Researcher: The target is a helix-turn-helix DNA-binding domain protein, or possibly one domain of it: MKVLITRGVHRVLTAIHDAPAPPTGLEICRTTGKGSGTVYPILDRLGRAGWIGTRPHPTRDGAWVYHLTYLGQLRAGLEPAARRE

The starting binder is a nanobody, numbered sequentially along its chain: QVQLQESGGGLVQAGGSLKLSCTASGLTFSKNAMGWFRQIARKKREFVASIRPGGWGTNYLDSVKGRFIISRDDAKNTLYLQMNSLKPEDTAVYYCAAGGGYGNDLTEDSLKYWGQGTQVTVSS

Co-folded model of the target and the binder:
């Protein structure tokens, strides 16, 4: 599945990559300054493409934290953001 | 209005299997994270499993991991829980649950919609 690296996608990837621990979706919203209606569709698109994965939140049952997969790290670090092309 | 309806519960011997279903109406099923919770008698309702839209991300209660499989069929607006290697400790009322919009993390305090529940009884 192909994912175009728009400005919004890049911000989400960077927020996950730079976080000291895998963040929740709400933490990503805070870091990017974007609302949940923007962030969660991006997360689900990245997840379906295999660029990110989920883990259980360490203390909140039913909540997710998000991390870059190897593919996601490669794509975030090796391909130019779509706005740069 | 949102409605969630569970089915597939029943009585089964330890070591057996059951598959629960939950049909949903009145929400955009394909955009909602979905989950299963259970209530063991006289205890708080506990998280069992959850799944992201499109099925890409799943979480499980540690005690069911490897035995239970959550899945979804977005074309049928149906959530499933395949329960294998059942134990008497799995005896509970099982509830299908959904949040009320985007950004739902499926914590118990953020869930808006619940089914009526289906009884699963595992005999020794």
């Amino acid at each position: 599945m192909k994912v175009l690296i728009t400005r919004g996608v890049h911000r989400v990837l960077t927020a996950i990559h730079d976080a000291p621990a895998p963040p929740t979706g709400l933490e990503i919203c805070r870091t990017t300054g974007k609302g949940s209606g923007t962030v969660y569709p991006i997360l689900d698109r990245l997840g379906r493409a295999g660029w990110i994965g989920t883990r259980p939140h360490p203390t909140r049952d039913g909540a997710w934290v998000y991390h870059l997969t190897y593919l996601g790290q490669l794509r975030a670090g090796l391909e130019p953001a779509a706005r740069r092309e | 209005q949102v409605q969630l309806q569970e089915s597939g519960g029943g009585l089964v011997q330890a070591g057996g299997s059951l598959k629960l279903s939950c049909t949903a109406s009145g929400l955009t099923f394909s955009k909602n994270a979905m989950g299963w919770f259970r209530q063991i008698a006289r205890k708080k309702r506990e998280f069992v499993a959850s799944i992201r839209p499109g099925g890409w991300g799943t979480n499980y209660l540690d005690s069911v991991k490897g035995r239970f499989i959550i899945s979804r069929d977005d074309a049928k607006n149906t959530l499933y829980l395949q329960m294998n290697s059942l134990k008497p400790e799995d005896t509970a009322v099982y509830y299908c649950a959904a949040g009320g919009g985007y950004g739902n993390d499926l914590t118990e305090d953020s869930l808006k919609y619940w089914g009526q529940g289906t009884q699963v009884t595992v005999s020794s």

Where do they meet?

Modeller: The site covers the target's helical residues Y40, D44 and R48, strand residues A63, W64 and Y66, and the loop from R60 to G62. The nanobody engages it mainly through CDR2 and CDR3. All structures here are computed, so read every effect on binding as a prediction.

Researcher: What does A33G/R52M do, in CDR1 and CDR2?

Modeller: This variant is less likely to bind, by the model. The binder's A33 and R52 both rest against target W64, and R52 forms a salt bridge with target D44. Glycine gives up its contact, while methionine lies against W64 and Y66 but cannot pair with the acid. Neither mutation can be blamed separately, and the starting design remains the baseline.

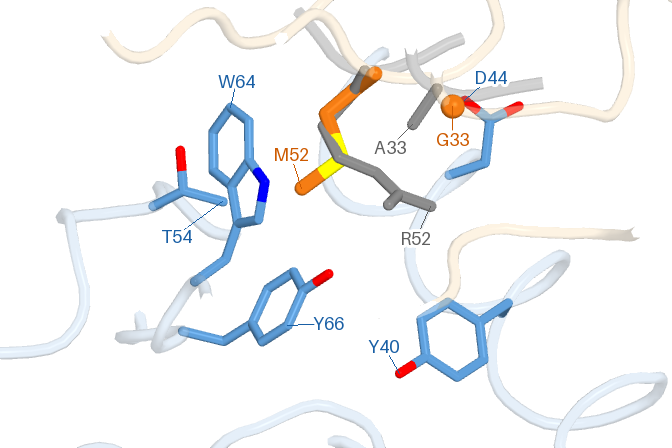
A33G/R52M near target D44, W64 and Y66, with old side chains gray, new ones orange and target residues blue. The close-ups each come from a single predicted structure, whose polar contacts are dashed; a bond that most other predictions lack is treated as absent in the text.

Researcher: And R52L with the CDR3 mutation D109E?

Modeller: The pair is expected to enhance affinity and becomes the baseline. Leucine keeps the contact with target W64 without the salt bridge, and residue 109 loses its faint touch on target R60. Some other contacts go, but binder N104 gains hydrogen bonds to target D44, Y66 and the W64 backbone. Removing arginine may make room for N104, although the two mutations are not separated.

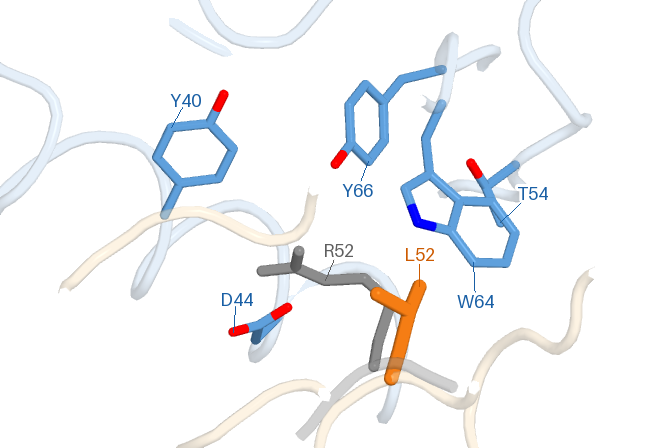
R52L with target D44, W64 and Y66.

Researcher: What about P53E in CDR2?

Modeller: It is computed to be strongly unfavorable and is dropped. The binder's proline sits against target D44, and with glutamate no reliable complex emerges. Placing one acid beside another is a plausible cause, as is losing proline's hold on the loop's shape.

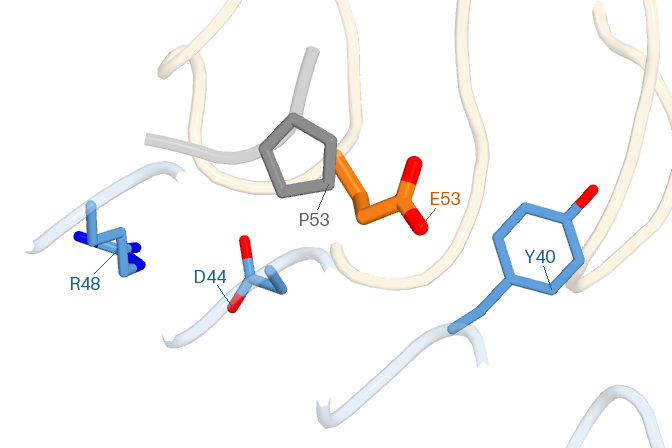
P53E with target Y40, D44 and R48.

Researcher: How does N59E/D105N fare?

Modeller: It comes out far behind in the prediction, so the baseline stands. Binder N59 in CDR2 touches target P56 and W64, while D105 in CDR3 touches target A63 and hydrogen-bonds to the W64 backbone. The variant cannot be placed with confidence, which leaves the responsible mutation unclear.

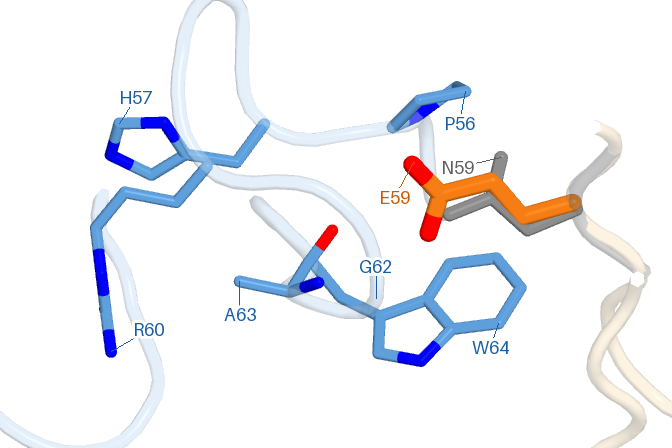
N59E near target P56, A63 and W64, with the variant laid onto the earlier design's pose.

Researcher: Suppose CDR3 takes G103P.

Modeller: That is expected to reduce affinity and is not kept. Glycine only grazes target Y40, whereas proline presses against both Y40 and L26. However, binder N104 loses its hydrogen bonds to target D44 and Y66. The stiffer backbone may pull this neighbor out of position.

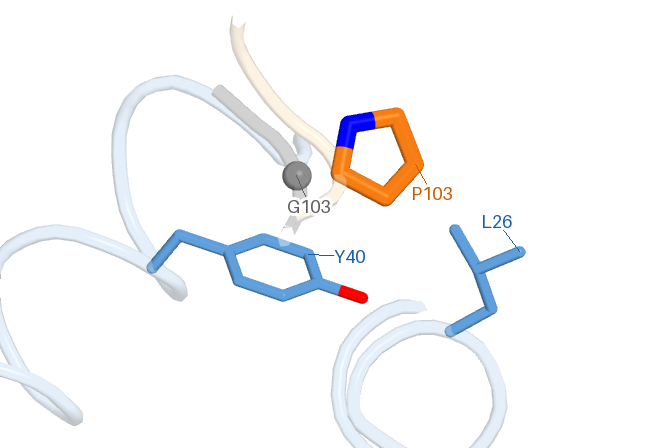
G103P with target L26 and Y40.

Researcher: What happens with N104H/D105G, in the same loop?

Modeller: The model rates it less likely to bind, and the baseline holds. Histidine only brushes target S36 and Y40, without asparagine's hydrogen bonds. Glycine loses the aspartate's contacts with target A63 and W64. This stretch seems to lose its anchoring, though either mutation could be the cause.

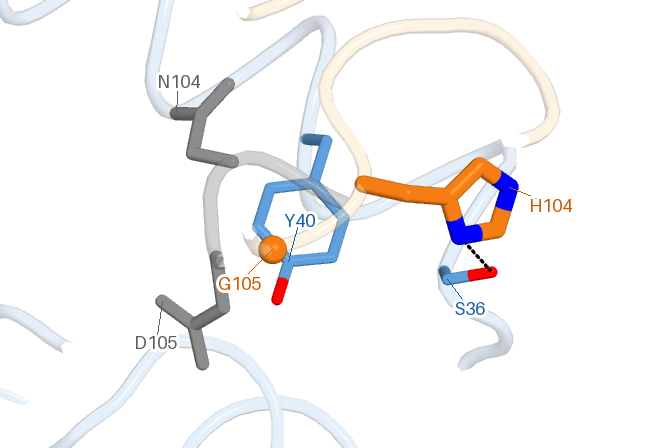
N104H/D105G near target S36 and Y40, with the old binder laid onto the new pose.

Researcher: And G57I in CDR2?

Modeller: The prediction puts it far behind, with no dependable binding pose, so it is discarded. The binder's glycine just skims target T54 and W64. A branched side chain may not fit there, or the loop may need a backbone shape that glycine adopts more easily.

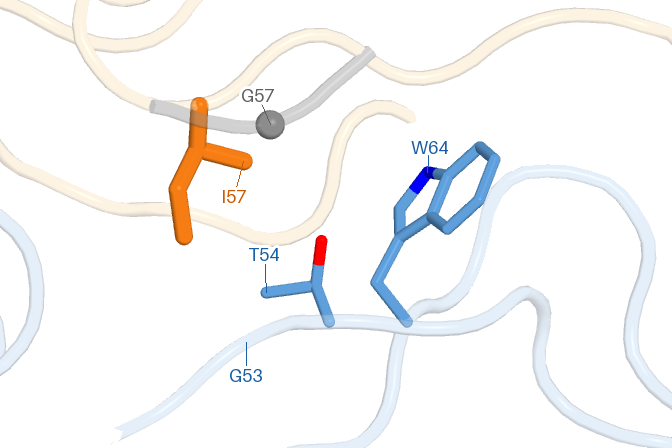
G57I with target G53, T54 and W64.

Researcher: What if G103P/N104H are combined?

Modeller: Together they are computed to be favorable and form the new baseline. Proline again meets target L26 and Y40. Histidine lies against Y40 and retains asparagine's hydrogen bonds to target D44 and the W64 backbone, though not to Y66. Since proline alone falls behind, histidine makes the difference in this setting, perhaps by reaching D44 from a backbone position where asparagine cannot.

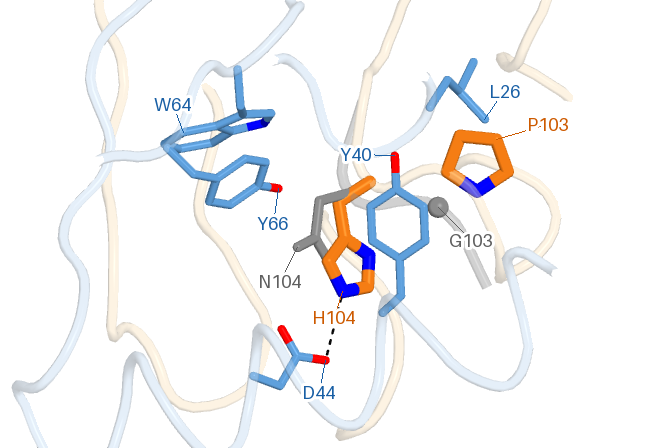
G103P/N104H with target L26, Y40, D44, W64 and Y66.

Researcher: From there, what does P103V do?

Modeller: It is more likely to bind, by the model, and is carried forward. Valine keeps the contact with target Y40 but not L26. Binder H104 now settles against target W64 and Y66 and hydrogen-bonds to Y66. Valine probably offers a nonpolar surface while leaving the backbone freer to seat the histidine.

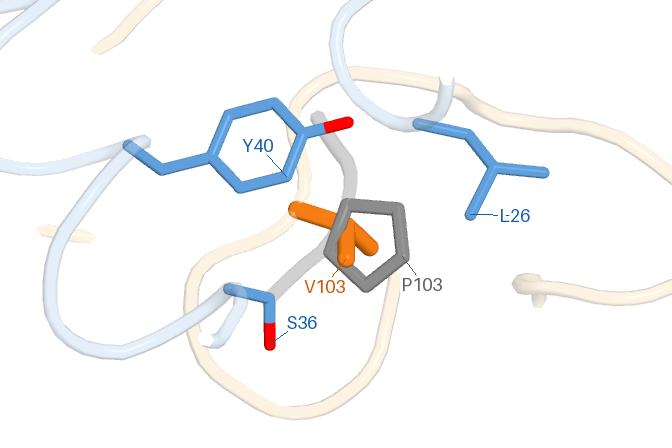
P103V with target L26, S36 and Y40.

Researcher: How about P53R/L106F, spanning CDR2 and CDR3?

Modeller: This variant comes out behind in the prediction and is set aside. Arginine touches target D44, as proline does, but brings positive charge close to target R48. Phenylalanine preserves leucine's backbone hydrogen bond with target G62. Binder V103 and H104 lose contact with target Y40 and W64, respectively. Repulsion or added bulk could be disturbing the fit.

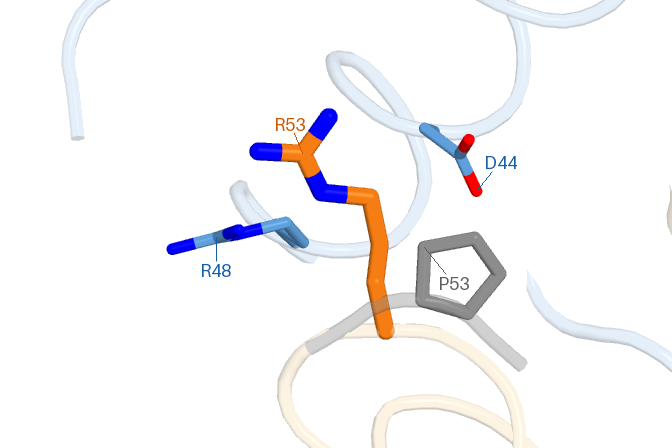
P53R with target D44 and R48.

Researcher: And L52E in CDR2?

Modeller: It is expected to reduce affinity sharply, so leucine stays. Glutamate still touches target W64 and even hydrogen-bonds to it, but sits close to the negative D44. Binder H104 loses its hydrogen bond to D44, and P53 loses contact with it. Charge repulsion probably outweighs the new bond.

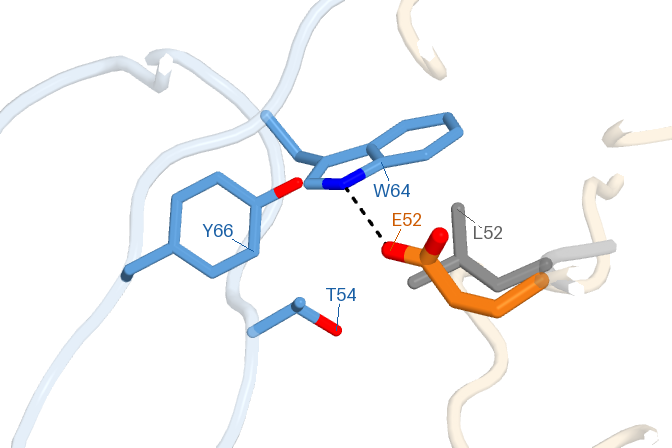
L52E with target T54, W64 and Y66.

Researcher: What does D105T do in CDR3?

Modeller: It is computed to be unfavorable and is not adopted. Threonine keeps the contact with target A63 but lacks aspartate's hydrogen bond to the W64 backbone, and binder T107 slips off A63. This single mutation suggests that aspartate helps fasten CDR3 to the target's strand.

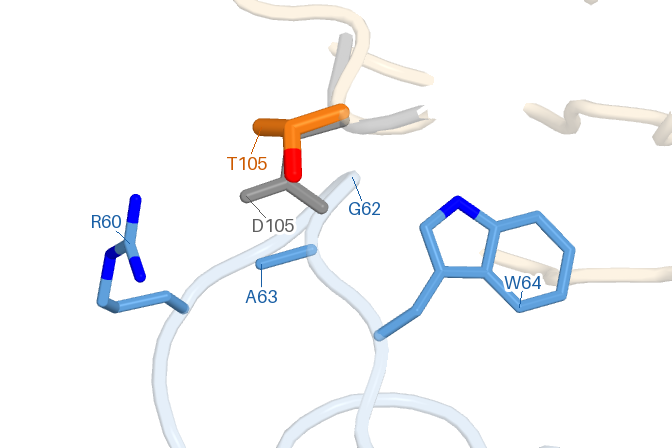
D105T with target R60, G62, A63 and W64.

Researcher: Consider P53R/V103G.

Modeller: The model makes it less likely to bind, leaving the baseline unchanged. Here arginine turns proline's simple contact with target D44 into a salt bridge. Glycine, however, gives up most of valine's contact with target Y40, and binder Y102 shifts from target P41 to S36. The salt bridge does not rescue the pair, though arginine's own effect is unresolved.

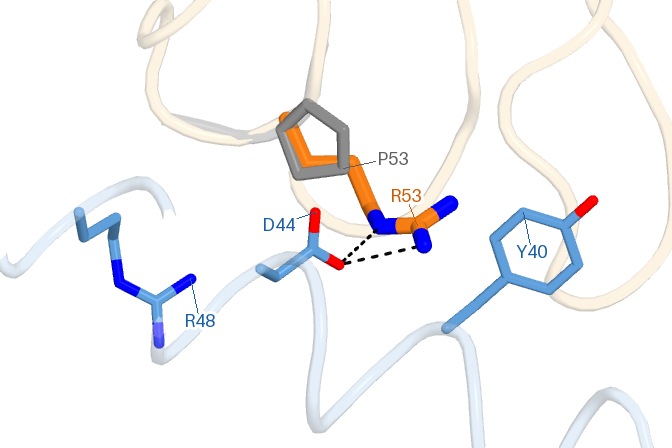
P53R with target Y40, D44 and R48.

Researcher: What about D105T/T107H, both in CDR3?

Modeller: The pair falls far behind in the prediction and is dropped. Threonine at 105 again lacks the hydrogen bond to the backbone of target W64. Residue 107 trades contact with target A63 for a hydrogen bond to R60, and binder H104 leaves W64. The setback exceeds that of D105T alone, so histidine at 107 appears to add harm despite its new bond.

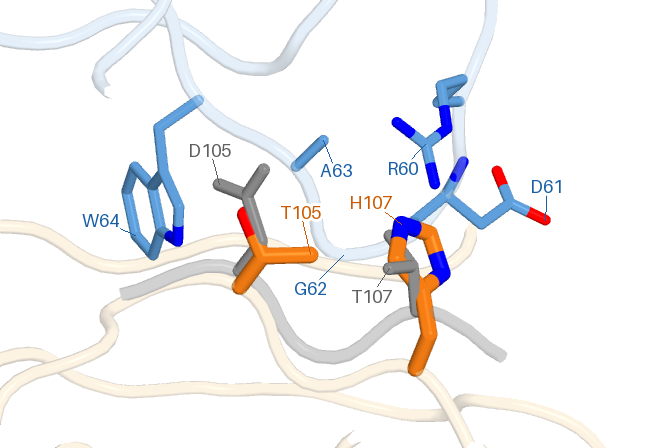
D105T/T107H with target R60, D61, G62, A63 and W64.

Researcher: And T58V in CDR2 with D105G?

Modeller: That is expected to reduce affinity, and the baseline stays. Valine, like threonine, has only a glancing contact with target W64. Glycine loses aspartate's contact with target A63 and its hydrogen bond to the W64 backbone. This loss is the likelier cause, though it is not isolated here.

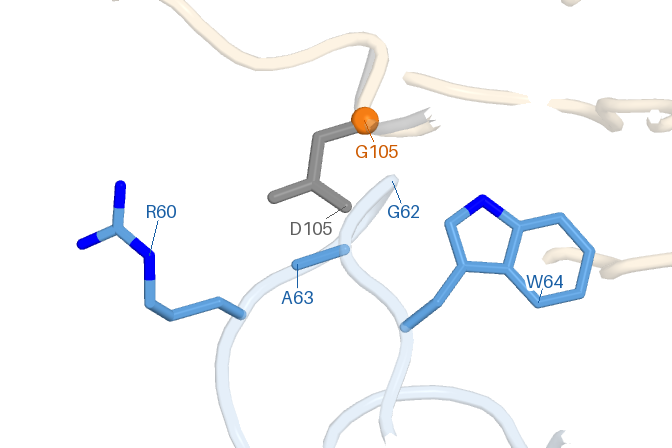
D105G with target R60, G62, A63 and W64.

Researcher: How does W56Q in CDR2 fare?

Modeller: It is computed to be unfavorable, so tryptophan remains. The binder's ring hydrogen-bonds to target D44 and spreads across G47, R48, I52, G53, T54 and Y66. Glutamine only grazes G47, R48 and T54. It seems too small and polar to cover this patch between helix and strands.

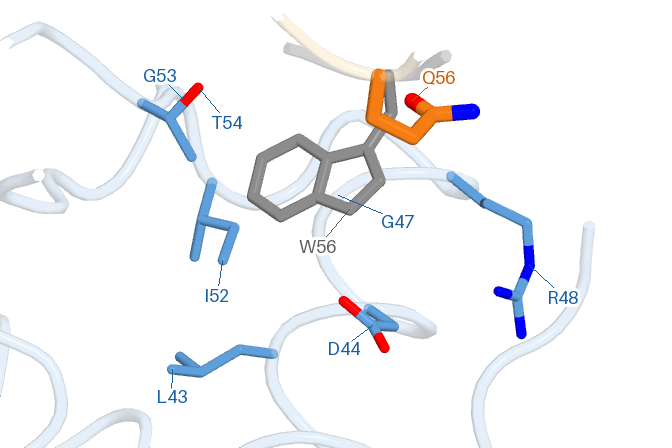
W56Q with target D44, G47, R48, I52, G53 and T54.

Researcher: Which design is best overall?

Modeller: The one carrying R52L/G103V/N104H/D109E. It comes out far ahead of the start in the prediction, with a confidently modelled interface: QVQLQESGGGLVQAGGSLKLSCTASGLTFSKNAMGWFRQIARKKREFVASILPGGWGTNYLDSVKGRFIISRDDAKNTLYLQMNSLKPEDTAVYYCAAGGGYVHDLTEESLKYWGQGTQVTVSS

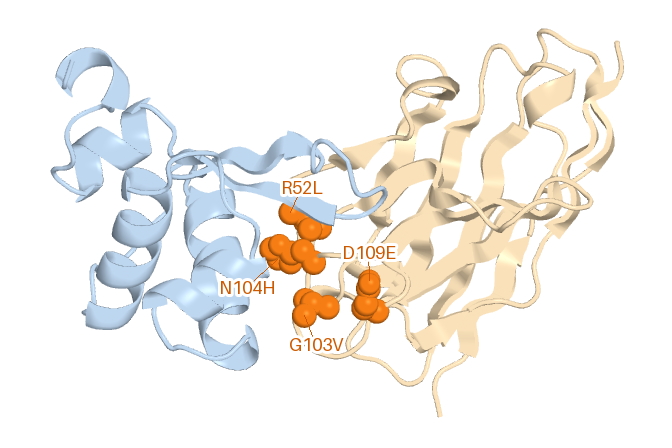
The final complex, with the target pale blue, the binder pale orange and side chains that differ from the start as orange spheres.

Researcher: What does this target want from a binder?

Modeller: The predictions favor an interface centered on target Y40, D44 and W64. In CDR2, they favor a broad aromatic at 56 that can hydrogen-bond to D44, nonpolar L52 against W64, and retaining P53, G57 and N59. Framework F47 covers target D61 and G62.

In CDR3, they favor a compact nonpolar side chain at 103 against Y40, with histidine at 104 linking target D44, W64 and Y66. Aspartate at 105 holds the W64 backbone, and a small T107 fits against target A63. E109 makes no steady contact and has no demonstrated role.

The predictions argue against acids at 52 or 53 near target D44, bulk at 57, and replacing W56 or D105. They also caution against adding a contact that unseats residue 104 or its neighbors.